Minibinder design against Paenibacillus L-rhamnose mutarotase

The target is L-rhamnose mutarotase from Paenibacillus, an enzyme that interconverts the α and β forms of L-rhamnose.

Target sequence, possibly one domain of the protein: MITMKLRVATLHPDKIDEYERLHNEIPEMNIKHIREAGYAKLQIFRQGLQLMMYLEWDSTTEIPDRFVDEEVEAAWHRLTEPCFSRTWEEVPMIFSLDQPRINGYVVF

Starting binder, 85 residues: MKEKKLTKKERKKVRKRLKKELRKIAKEASKEGGVEEARRSRELVEKLMKKLPPAERQELLRILTRPGHLMDFMPLSVALAGIDQ

Folding the sequences together gives this model.
């Protein structure tokens, strides 16, 4: 029931401070939307211009009839969108210690 | 007037239809690439959103926040990859 994802993106050089400031000031409603969508973890890391977002989605914590404030989400996108020189992309996982094994074989 | 929530059955039917629409949008937006694909994705999703009654608009928003699409700038094709579970 837990899904792990890694995504990467690239910032414009002059947007590093702005992107980080936006996340220091992220509205509580955006946080609420994320938690109620079932995200147990969402961390963003930066090295130079490279962003790396680690996600853990837990379907058991999703609130199926949650309210999502459209204007709050749109405002967030308007603020963050200009920061990127490359949009988010998925990075495939090549190994997980958490994957169960029987006699050395992976169990799905 | 307060919009009534969809029943569980209605929500499942609406969600299936909306995911089909989102896949069409993702395919259309993928004619672009990179930043332009992401911008086109958002544009087309916003057009879809405006056609929907409030309860269905809420369902679309719930679908989109699961993969994190509404939080950050990405092509819809990337956002939908997490939904194919």
């Amino acid at each position: 029931m837990i899904t792990m994802k890694l995504r990467v993106a690239t910032l414009h050089p002059d947007k590093i401070d702005e992107y980080e400031r936006l996340h220091n000031e992220i509205p509580e409603m955006n946080i609420k939307h994320i938690r109620e969508a079932g995200y147990a973890k969402l961390q963003i890391f930066r090295q130079g211009l490279q962003l790396m977002m680690y996600l853990e989605w837990d379907s058991t914590t999703e609130i199926p009839d949650r309210f999502v404030d459209e204007e709050v989400e749109a405002a967030w996108h308007r603020l963050t969108e200009p920061c990127f020189s490359r949009t988010w992309e998925e990075v495939p996982m090549i190994f997980s210690l958490d994957q169960p094994r029987i006699n050395g074989y992976v169990v799905f | 007037m307060k919009e009534k929530k969809l029943t569980k059955k209605e929500r499942k039917k609406v969600r299936k239809r909306l995911k089909k629409e989102l896949r069409k949008i993702a395919k259309e937006a993928s004619k672009e690439g990179g930043v332009e694909e992401a911008r086109r994705s958002r544009e087309l999703v916003e057009k879809l959103m405006k056609k929907l009654p409030p309860a269905e608009r809420q369902e679309l928003l719930r679908i989109l926040t699961r993969p994190g699409h509404l939080m950050d700038f990405m092509p819809l094709s990337v956002a939908l990859a997490g939904i194919d579970q």

The site combines hydrophobic target residues (Ile34, Leu42, Phe84, Trp88), polar and charged ones (Arg7, Glu73, His77, Glu81) and a loop spanning Asp65 to Val68. The binder meets it mainly with helix 3 and the following loop. All structures here are predicted, and every statement about binding rests on computed interface scores rather than measurement. Each step makes substitutions in the reference, the best binder so far.

Step 1. The substitution p.Arg62Ala, in helix 3, is predicted to weaken binding. The arginine packs against target Asp65 and Arg66 and hydrogen-bonds to their backbone, whereas alanine keeps only a bond made by its own backbone. Binder Arg11 and Arg15 find new contacts on that target loop, apparently without making up the loss. The starting design remains the reference.

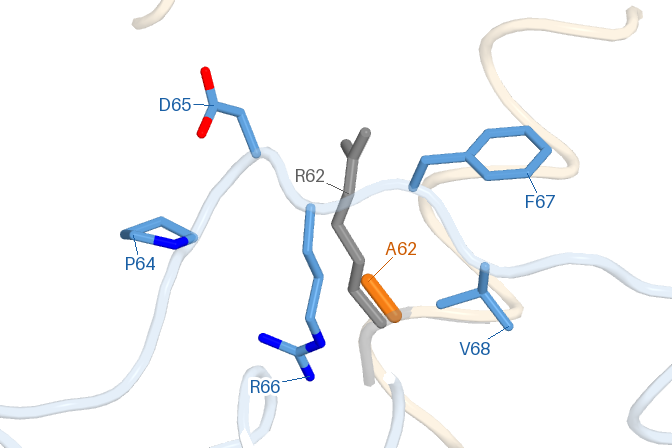
Binder p.Arg62Ala, with the old side chain in gray, the new one in orange and target residues Pro64 to Val68 in blue. The close-ups each come from a single predicted structure, whose polar contacts are dashed; the description keeps to bonds found in a majority of the models.

Step 2. With p.Thr65Ile and p.Pro67Ala, both in helix 3, predicted binding is improved. Threonine hydrogen-bonds to target Arg66 and touches Val68; isoleucine gives up the bond but packs against target His33, Val68 and Glu73. Position 67 keeps its backbone bond to target Arg7. Elsewhere three hydrogen bonds disappear, while two salt bridges form and binder Arg66 gains a hydrogen bond to target Tyr39. Broader nonpolar packing is a plausible cause, though neither substitution is tested alone. Both are carried forward.

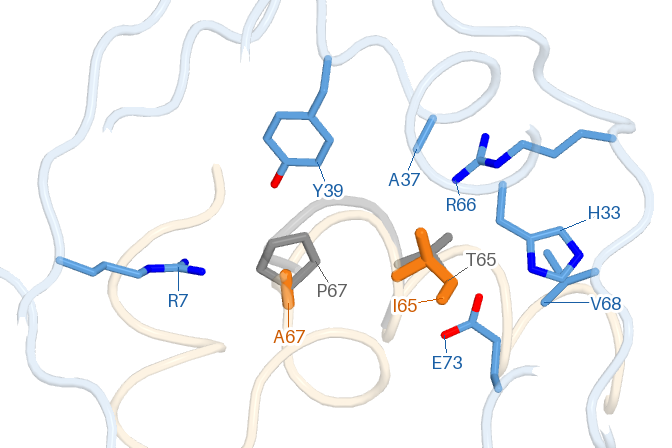
Binder p.Thr65Ile and p.Pro67Ala near target Arg7, His33, Arg66, Val68 and Glu73.

Step 3. Combining p.Met49Asn in helix 2 with p.Arg62Thr and p.Arg66Met in helix 3 gives a design far below the reference in score. Asn49 gains a hydrogen bond to target Glu70, but Thr62 loses the arginine's hold on target Asp65. Met66 still lies against target Trp57, yet its side chain cannot hydrogen-bond to target Tyr39. Losing both arginines' polar contacts probably outweighs the gain, and the set is dropped.

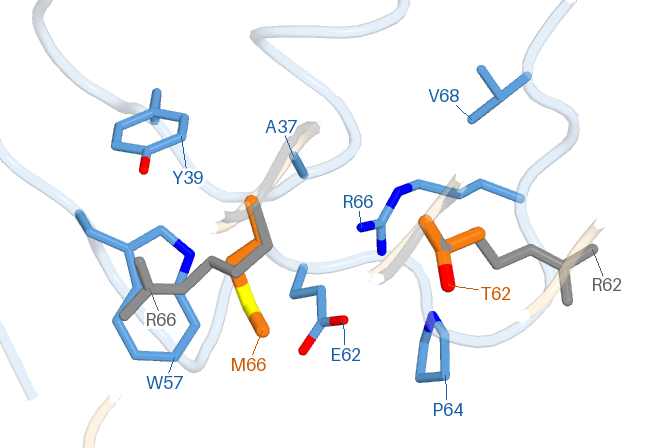
Binder p.Arg66Met and p.Arg62Thr near target Tyr39, Trp57, Pro64 and Arg66.

Step 4. In helix 2, p.Arg42Tyr is predicted to strengthen binding. Both residues pack against target His77, and tyrosine gives up a salt bridge to target Glu81. An aromatic ring may make a better partner for the histidine than a flexible charged chain, especially as binder Arg39 already pairs with that glutamate. This design becomes the reference.

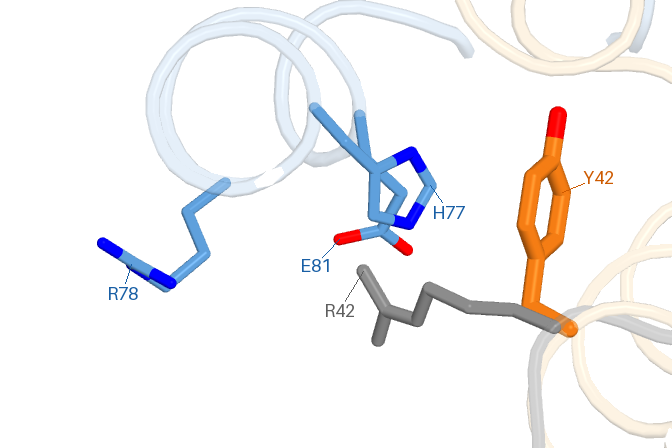
Binder p.Arg42Tyr beside target His77, Arg78 and Glu81.

Step 5. The pair p.Arg11Lys (helix 1) and p.Ala67Trp (helix 3) is inferior by the score. Lysine forms a salt bridge with target Asp65, which the arginine only grazes. Tryptophan adds nothing to alanine's backbone bond with target Arg7, and binder Arg66 loses a hydrogen bond to target Tyr39. Neither substitution is kept.

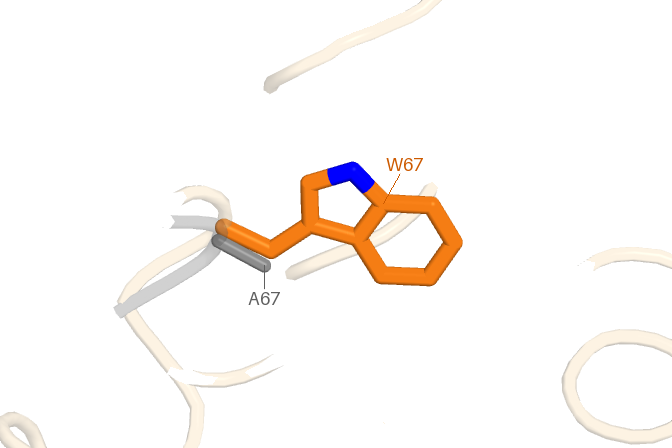
Binder p.Ala67Trp, with no target residue close enough to be drawn.

Step 6. Pairing p.Arg11Leu with p.Ala67Trp also reduces predicted binding. Leu11 makes no lasting target contact, binder Arg62 loses its bond to the target Asp65 backbone, and the bond from binder Arg66 to target Tyr39 is again missing. The tryptophan shared with step 5 is the likelier culprit, perhaps by disturbing its neighbors, although it is never tried alone. The reference stands.

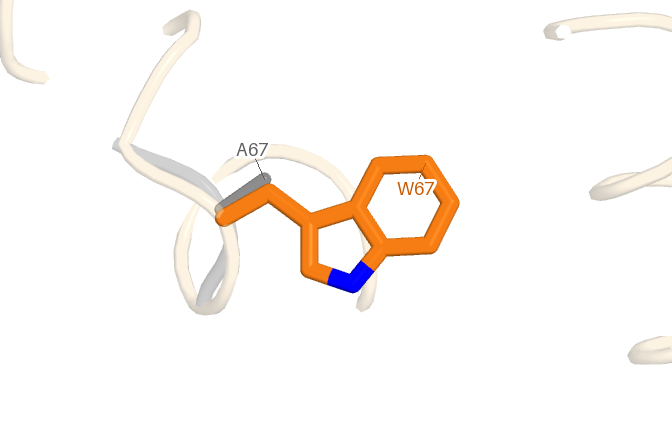
Binder p.Ala67Trp in the Leu11 variant, with no target residue near enough to show.

Step 7. Together, p.Gln58Trp in helix 3 and p.Met71Leu in the loop are predicted to weaken binding sharply. Tryptophan keeps glutamine's packing on target Phe67 but loses its hydrogen bond to the Val68 backbone. Leucine contacts target Ile34 and Tyr39 without reaching Leu42 as methionine does. New hydrogen bonds from the Leu71 backbone and binder Asp72 apparently do not compensate. Either substitution could be responsible, and both are discarded.

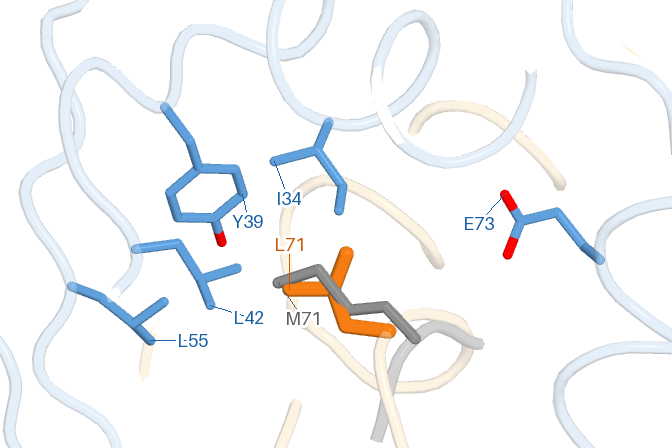
Binder p.Met71Leu among target Ile34, Tyr39, Leu42 and Leu55.

Step 8. A design with p.Tyr42Met and, in helix 4, p.Ala79Leu scores far below the reference. Methionine fails to hold the tyrosine's contact with target His77, while position 79 only brushes target Arg7 with either side chain. Binder Phe73 also leaves target His77, and binder Met71 leaves target Tyr39. This fits a role for the ring at 42, though the leucine may contribute. The reference is retained.

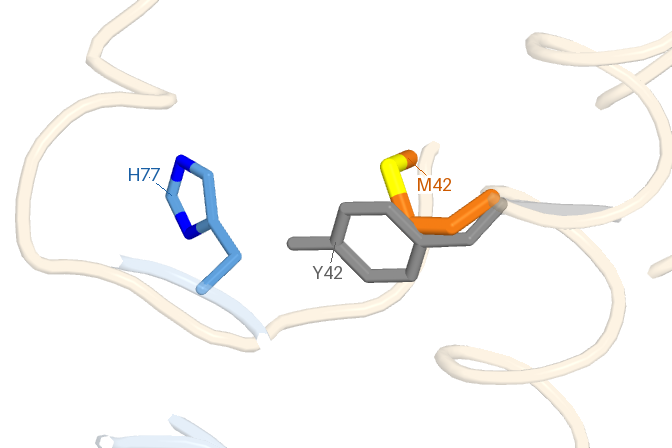
Binder p.Tyr42Met next to target His77.

Step 9. With p.Met49Tyr, p.Gln58Leu and p.Arg62Tyr, predicted binding is greatly reduced. The binder cannot be placed on the target with any confidence, so there are no new contacts to interpret. The set removes both the glutamine and the arginine that bond to the backbone of the target's Asp65 to Val68 loop, which may explain the result. It is not adopted.

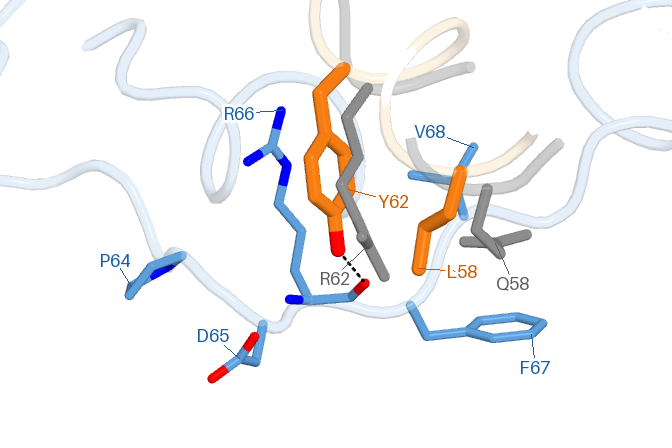
Binder p.Arg62Tyr and p.Gln58Leu with target residues Pro64 to Val68.

Step 10. The combination of p.Arg62Gly with p.Val78Arg and p.Ala79Gly, both in helix 4, is far inferior by the score. Gly62 retains only its backbone bond to target Arg66. Arg78 packs against target Glu89, and Gly79 has no stable contact. Backbone bonds from binder Ala67 to target Arg7 and from binder Phe73 to target Trp88 also vanish. Two glycines may loosen the helices, adding to the cost of removing Arg62. Nothing is carried forward.

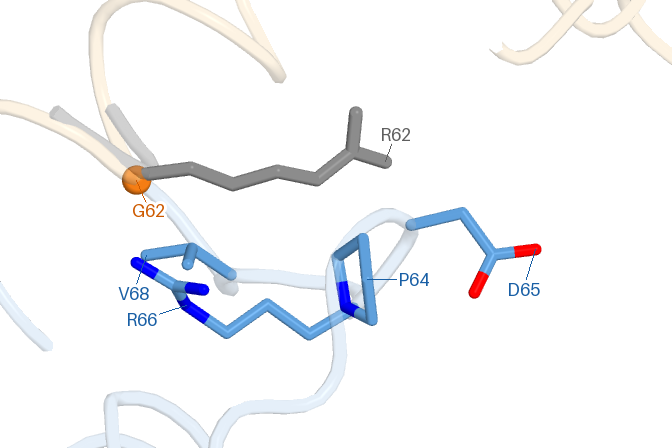
Binder p.Arg62Gly near target Pro64, Asp65, Arg66 and Val68.

Step 11. Introducing p.Tyr42Glu and p.Gln58Ser is predicted to weaken binding substantially. Glutamate packs against and hydrogen-bonds to target His77, but brings a negative charge close to target Glu81. Serine seems too short to reach target Phe67 and Val68 as glutamine does. Repulsion and the lost anchor are both plausible causes, and the reference is unchanged.

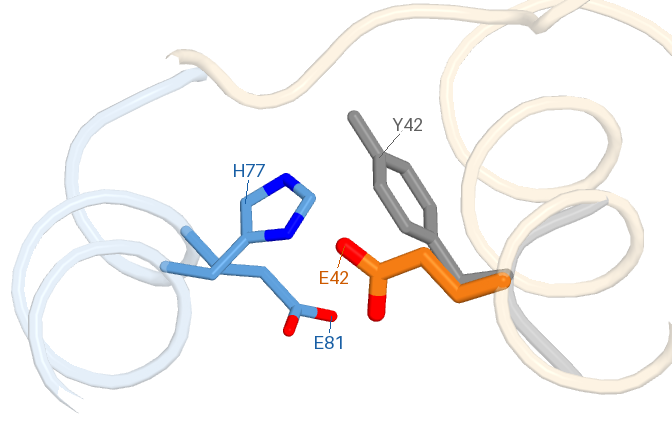
Binder p.Tyr42Glu beside target His77 and Glu81.

Step 12. After p.Met49Lys, predicted binding is essentially unchanged. Methionine hardly reaches target Glu70, whereas lysine packs against it and forms a salt bridge. Binder Glu46 now sits near that same glutamate, however, which may cancel the benefit, and salt bridges open to water are often worth little. The reference keeps its methionine.

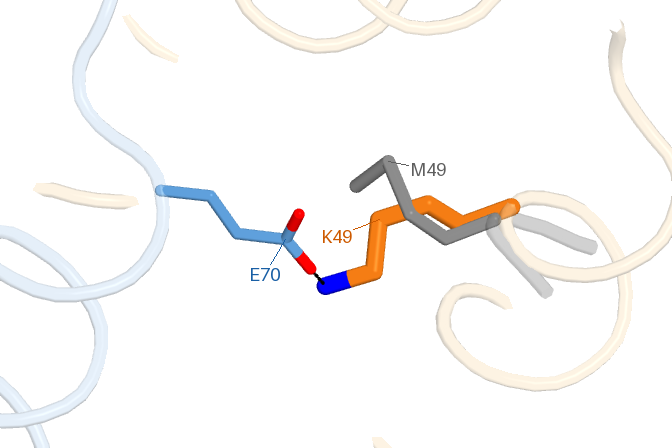
Binder p.Met49Lys next to target Glu70.

Step 13. The set p.Arg66Pro, p.Leu70Phe and p.Met71Phe scores below the reference. Proline packs against target Ala37 but gives up the arginine's contact with target Trp57 and its side-chain bond to Tyr39. In the loop, Phe70 lies against target Glu73 just as leucine does. Phe71 leaves target Tyr39 and extends to Ile44, Met53 and Trp76. That wider packing comes with lost contacts at binder Ile65 and Ala67, and the set is dropped.

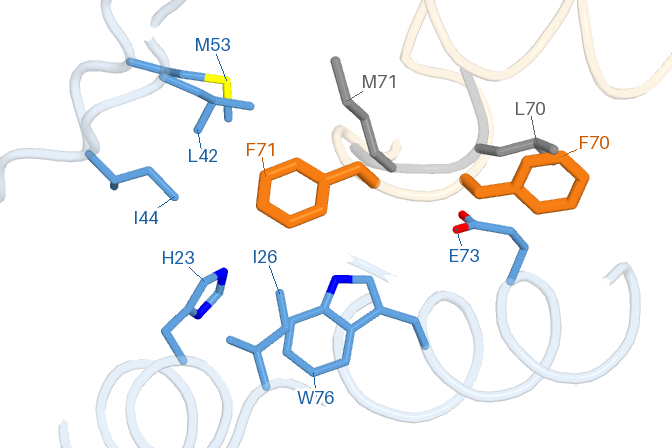
Binder p.Met71Phe and p.Leu70Phe near target Leu42, Ile44, Met53, Glu73 and Trp76.

Step 14. With just p.Arg66Pro and p.Met71Phe, predicted binding is again reduced, so the decline does not require Phe70. Pro66 makes the same trade as before. Phe71 packs against target Tyr39 and Leu42 and forms a backbone bond to Trp76, but misses Ile34. Proline removes arginine's contacts and can strain a helix, making it a reasonable suspect, though the two effects are not separated. The reference stays.

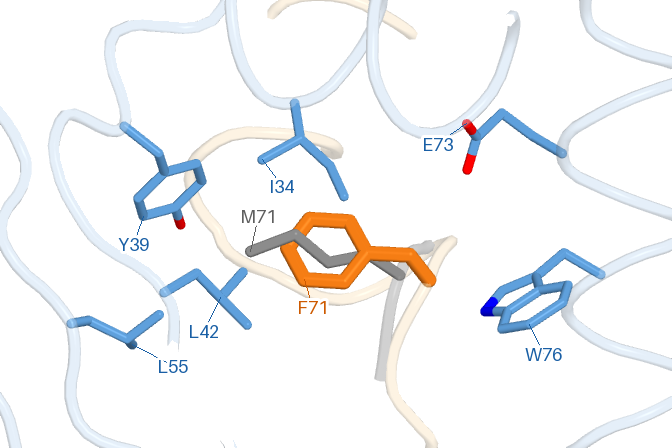
Binder p.Met71Phe near target Ile34, Tyr39, Leu42 and Trp76.

Step 15. The design carrying p.Met49Lys, p.Met71Phe and, in helix 4, p.Gly82Ser is superior by the score. Lys49 again pairs with target Glu70. Phe71 keeps methionine's contacts with target Ile34, Tyr39 and Leu42, perhaps filling this hydrophobic pocket more fully. Ser82 hydrogen-bonds to target Arg7, replacing glycine's backbone bond to target Lys5. Since Lys49 alone is neutral, the gain probably involves Phe71, Ser82 or the combination, and the result adds to the suspicion of Pro66 in step 14. All three enter the reference.

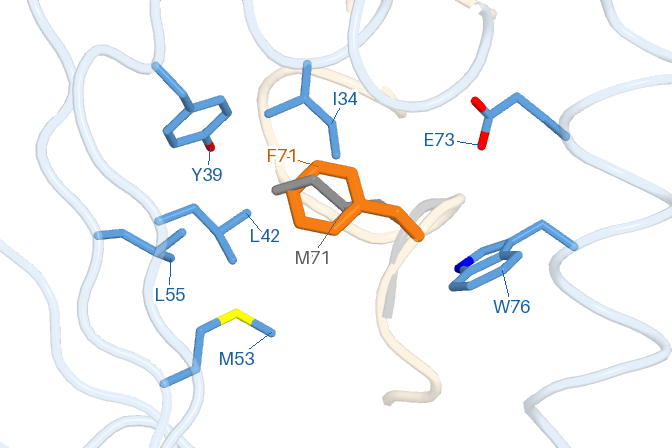
Binder p.Met71Phe among target Ile34, Tyr39, Leu42, Met53 and Leu55.

Step 16. The loop substitution p.Asp72Trp is predicted to weaken binding. Aspartate forms a salt bridge with target Arg7 and packs against Met53 and Trp88. Tryptophan loses the bridge and spreads onto target Tyr39, Leu42 and Leu55, while binder Phe71 loses the first two of those contacts. The two rings appear to compete for one pocket, so Asp72 stays.

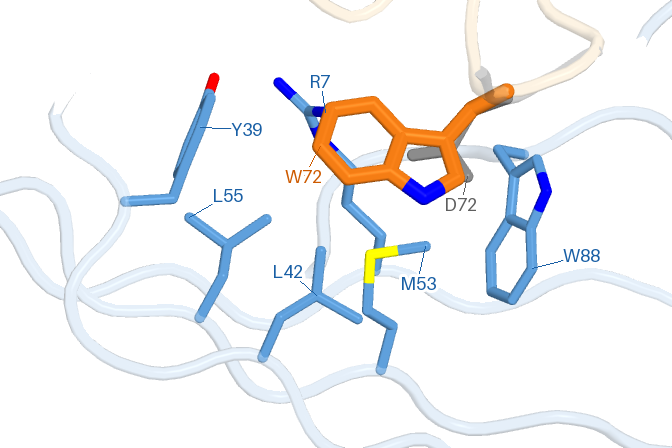
Binder p.Asp72Trp among target Arg7, Tyr39, Leu42, Met53, Leu55 and Trp88.

Step 17. Also in the loop, p.Leu70Arg scores below the reference. Leucine packs against target Glu73, while arginine only skims target Glu73, Ala74, Trp76 and His77 and forms no salt bridge. Steady nonpolar packing seems to matter more here than an opposite charge, and Leu70 is kept.

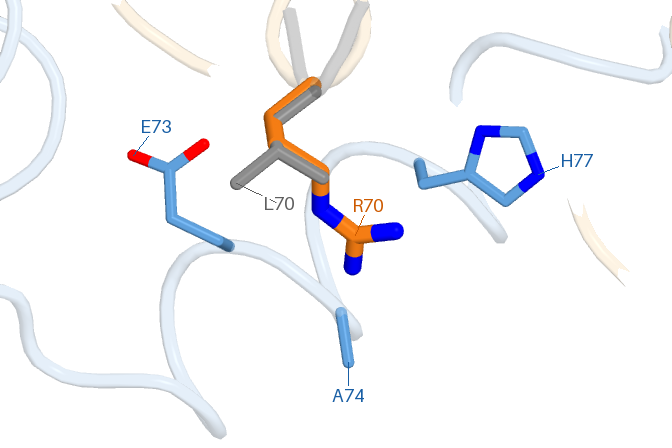
Binder p.Leu70Arg near target Glu73, Ala74 and His77.

Step 18. With p.Arg62Glu, p.Ile65Ala and the loop substitution p.Phe73Asn, predicted binding is reduced. Glu62 still bonds to target Arg66 but places a like charge beside target Asp65. Ala65 loses isoleucine's packing. Asn73 keeps target Glu81 and Phe84 but gives up His77, Thr87 and the backbone bond to Trp88. Binder Asp72 also trades its salt bridge for other hydrogen bonds. Any of these changes could contribute, and the set is rejected.

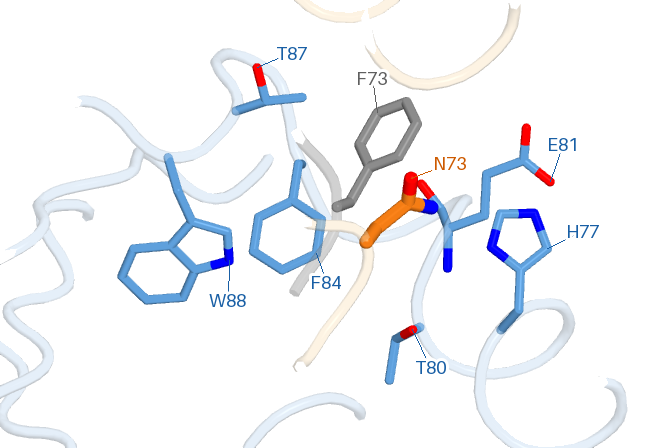
Binder p.Phe73Asn near target His77, Glu81, Phe84, Thr87 and Trp88.

The best design overall is that of step 15, which carries p.Arg42Tyr, p.Met49Lys, p.Thr65Ile, p.Pro67Ala, p.Met71Phe and p.Gly82Ser. It scores far above the start, and its interface is predicted with confidence.

Final binder: MKEKKLTKKERKKVRKRLKKELRKIAKEASKEGGVEEARRSYELVEKLKKKLPPAERQELLRILIRAGHLFDFMPLSVALASIDQ

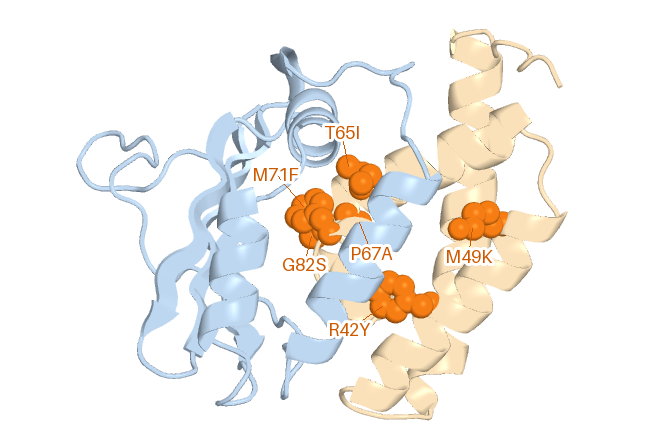
The final complex, with the target in pale blue, the binder in pale orange and side chains that differ from the start as orange spheres.

Against this target, the predictions favor a helix held by polar anchors, followed by a largely hydrophobic loop. Binder Gln58 and Arg62 bond to the backbone of the target's Asp65 to Val68 loop, and binder Arg66 to target Tyr39. Every design replacing one of them scores lower, though only Arg62 is tested alone. Single substitutions also support tyrosine at binder position 42 against target His77, leucine at 70 against target Glu73, and aspartate at 72 beside target Arg7.

On evidence from combined substitutions, the predictions favor isoleucine at binder position 65, a small residue at 67, phenylalanine at 71 in the pocket of target Ile34, Tyr39 and Leu42, phenylalanine at 73 along target His77 to Thr87, and serine at 82. Lysine at 49 is tolerated but brings no clear gain alone.

The predictions argue against acidic side chains next to target Asp65 or Glu81, proline at binder position 66, and tryptophan at 67 or 72. An extra salt bridge or a bulkier side chain is no guarantee of better predicted binding, particularly when it displaces a neighbor's contacts.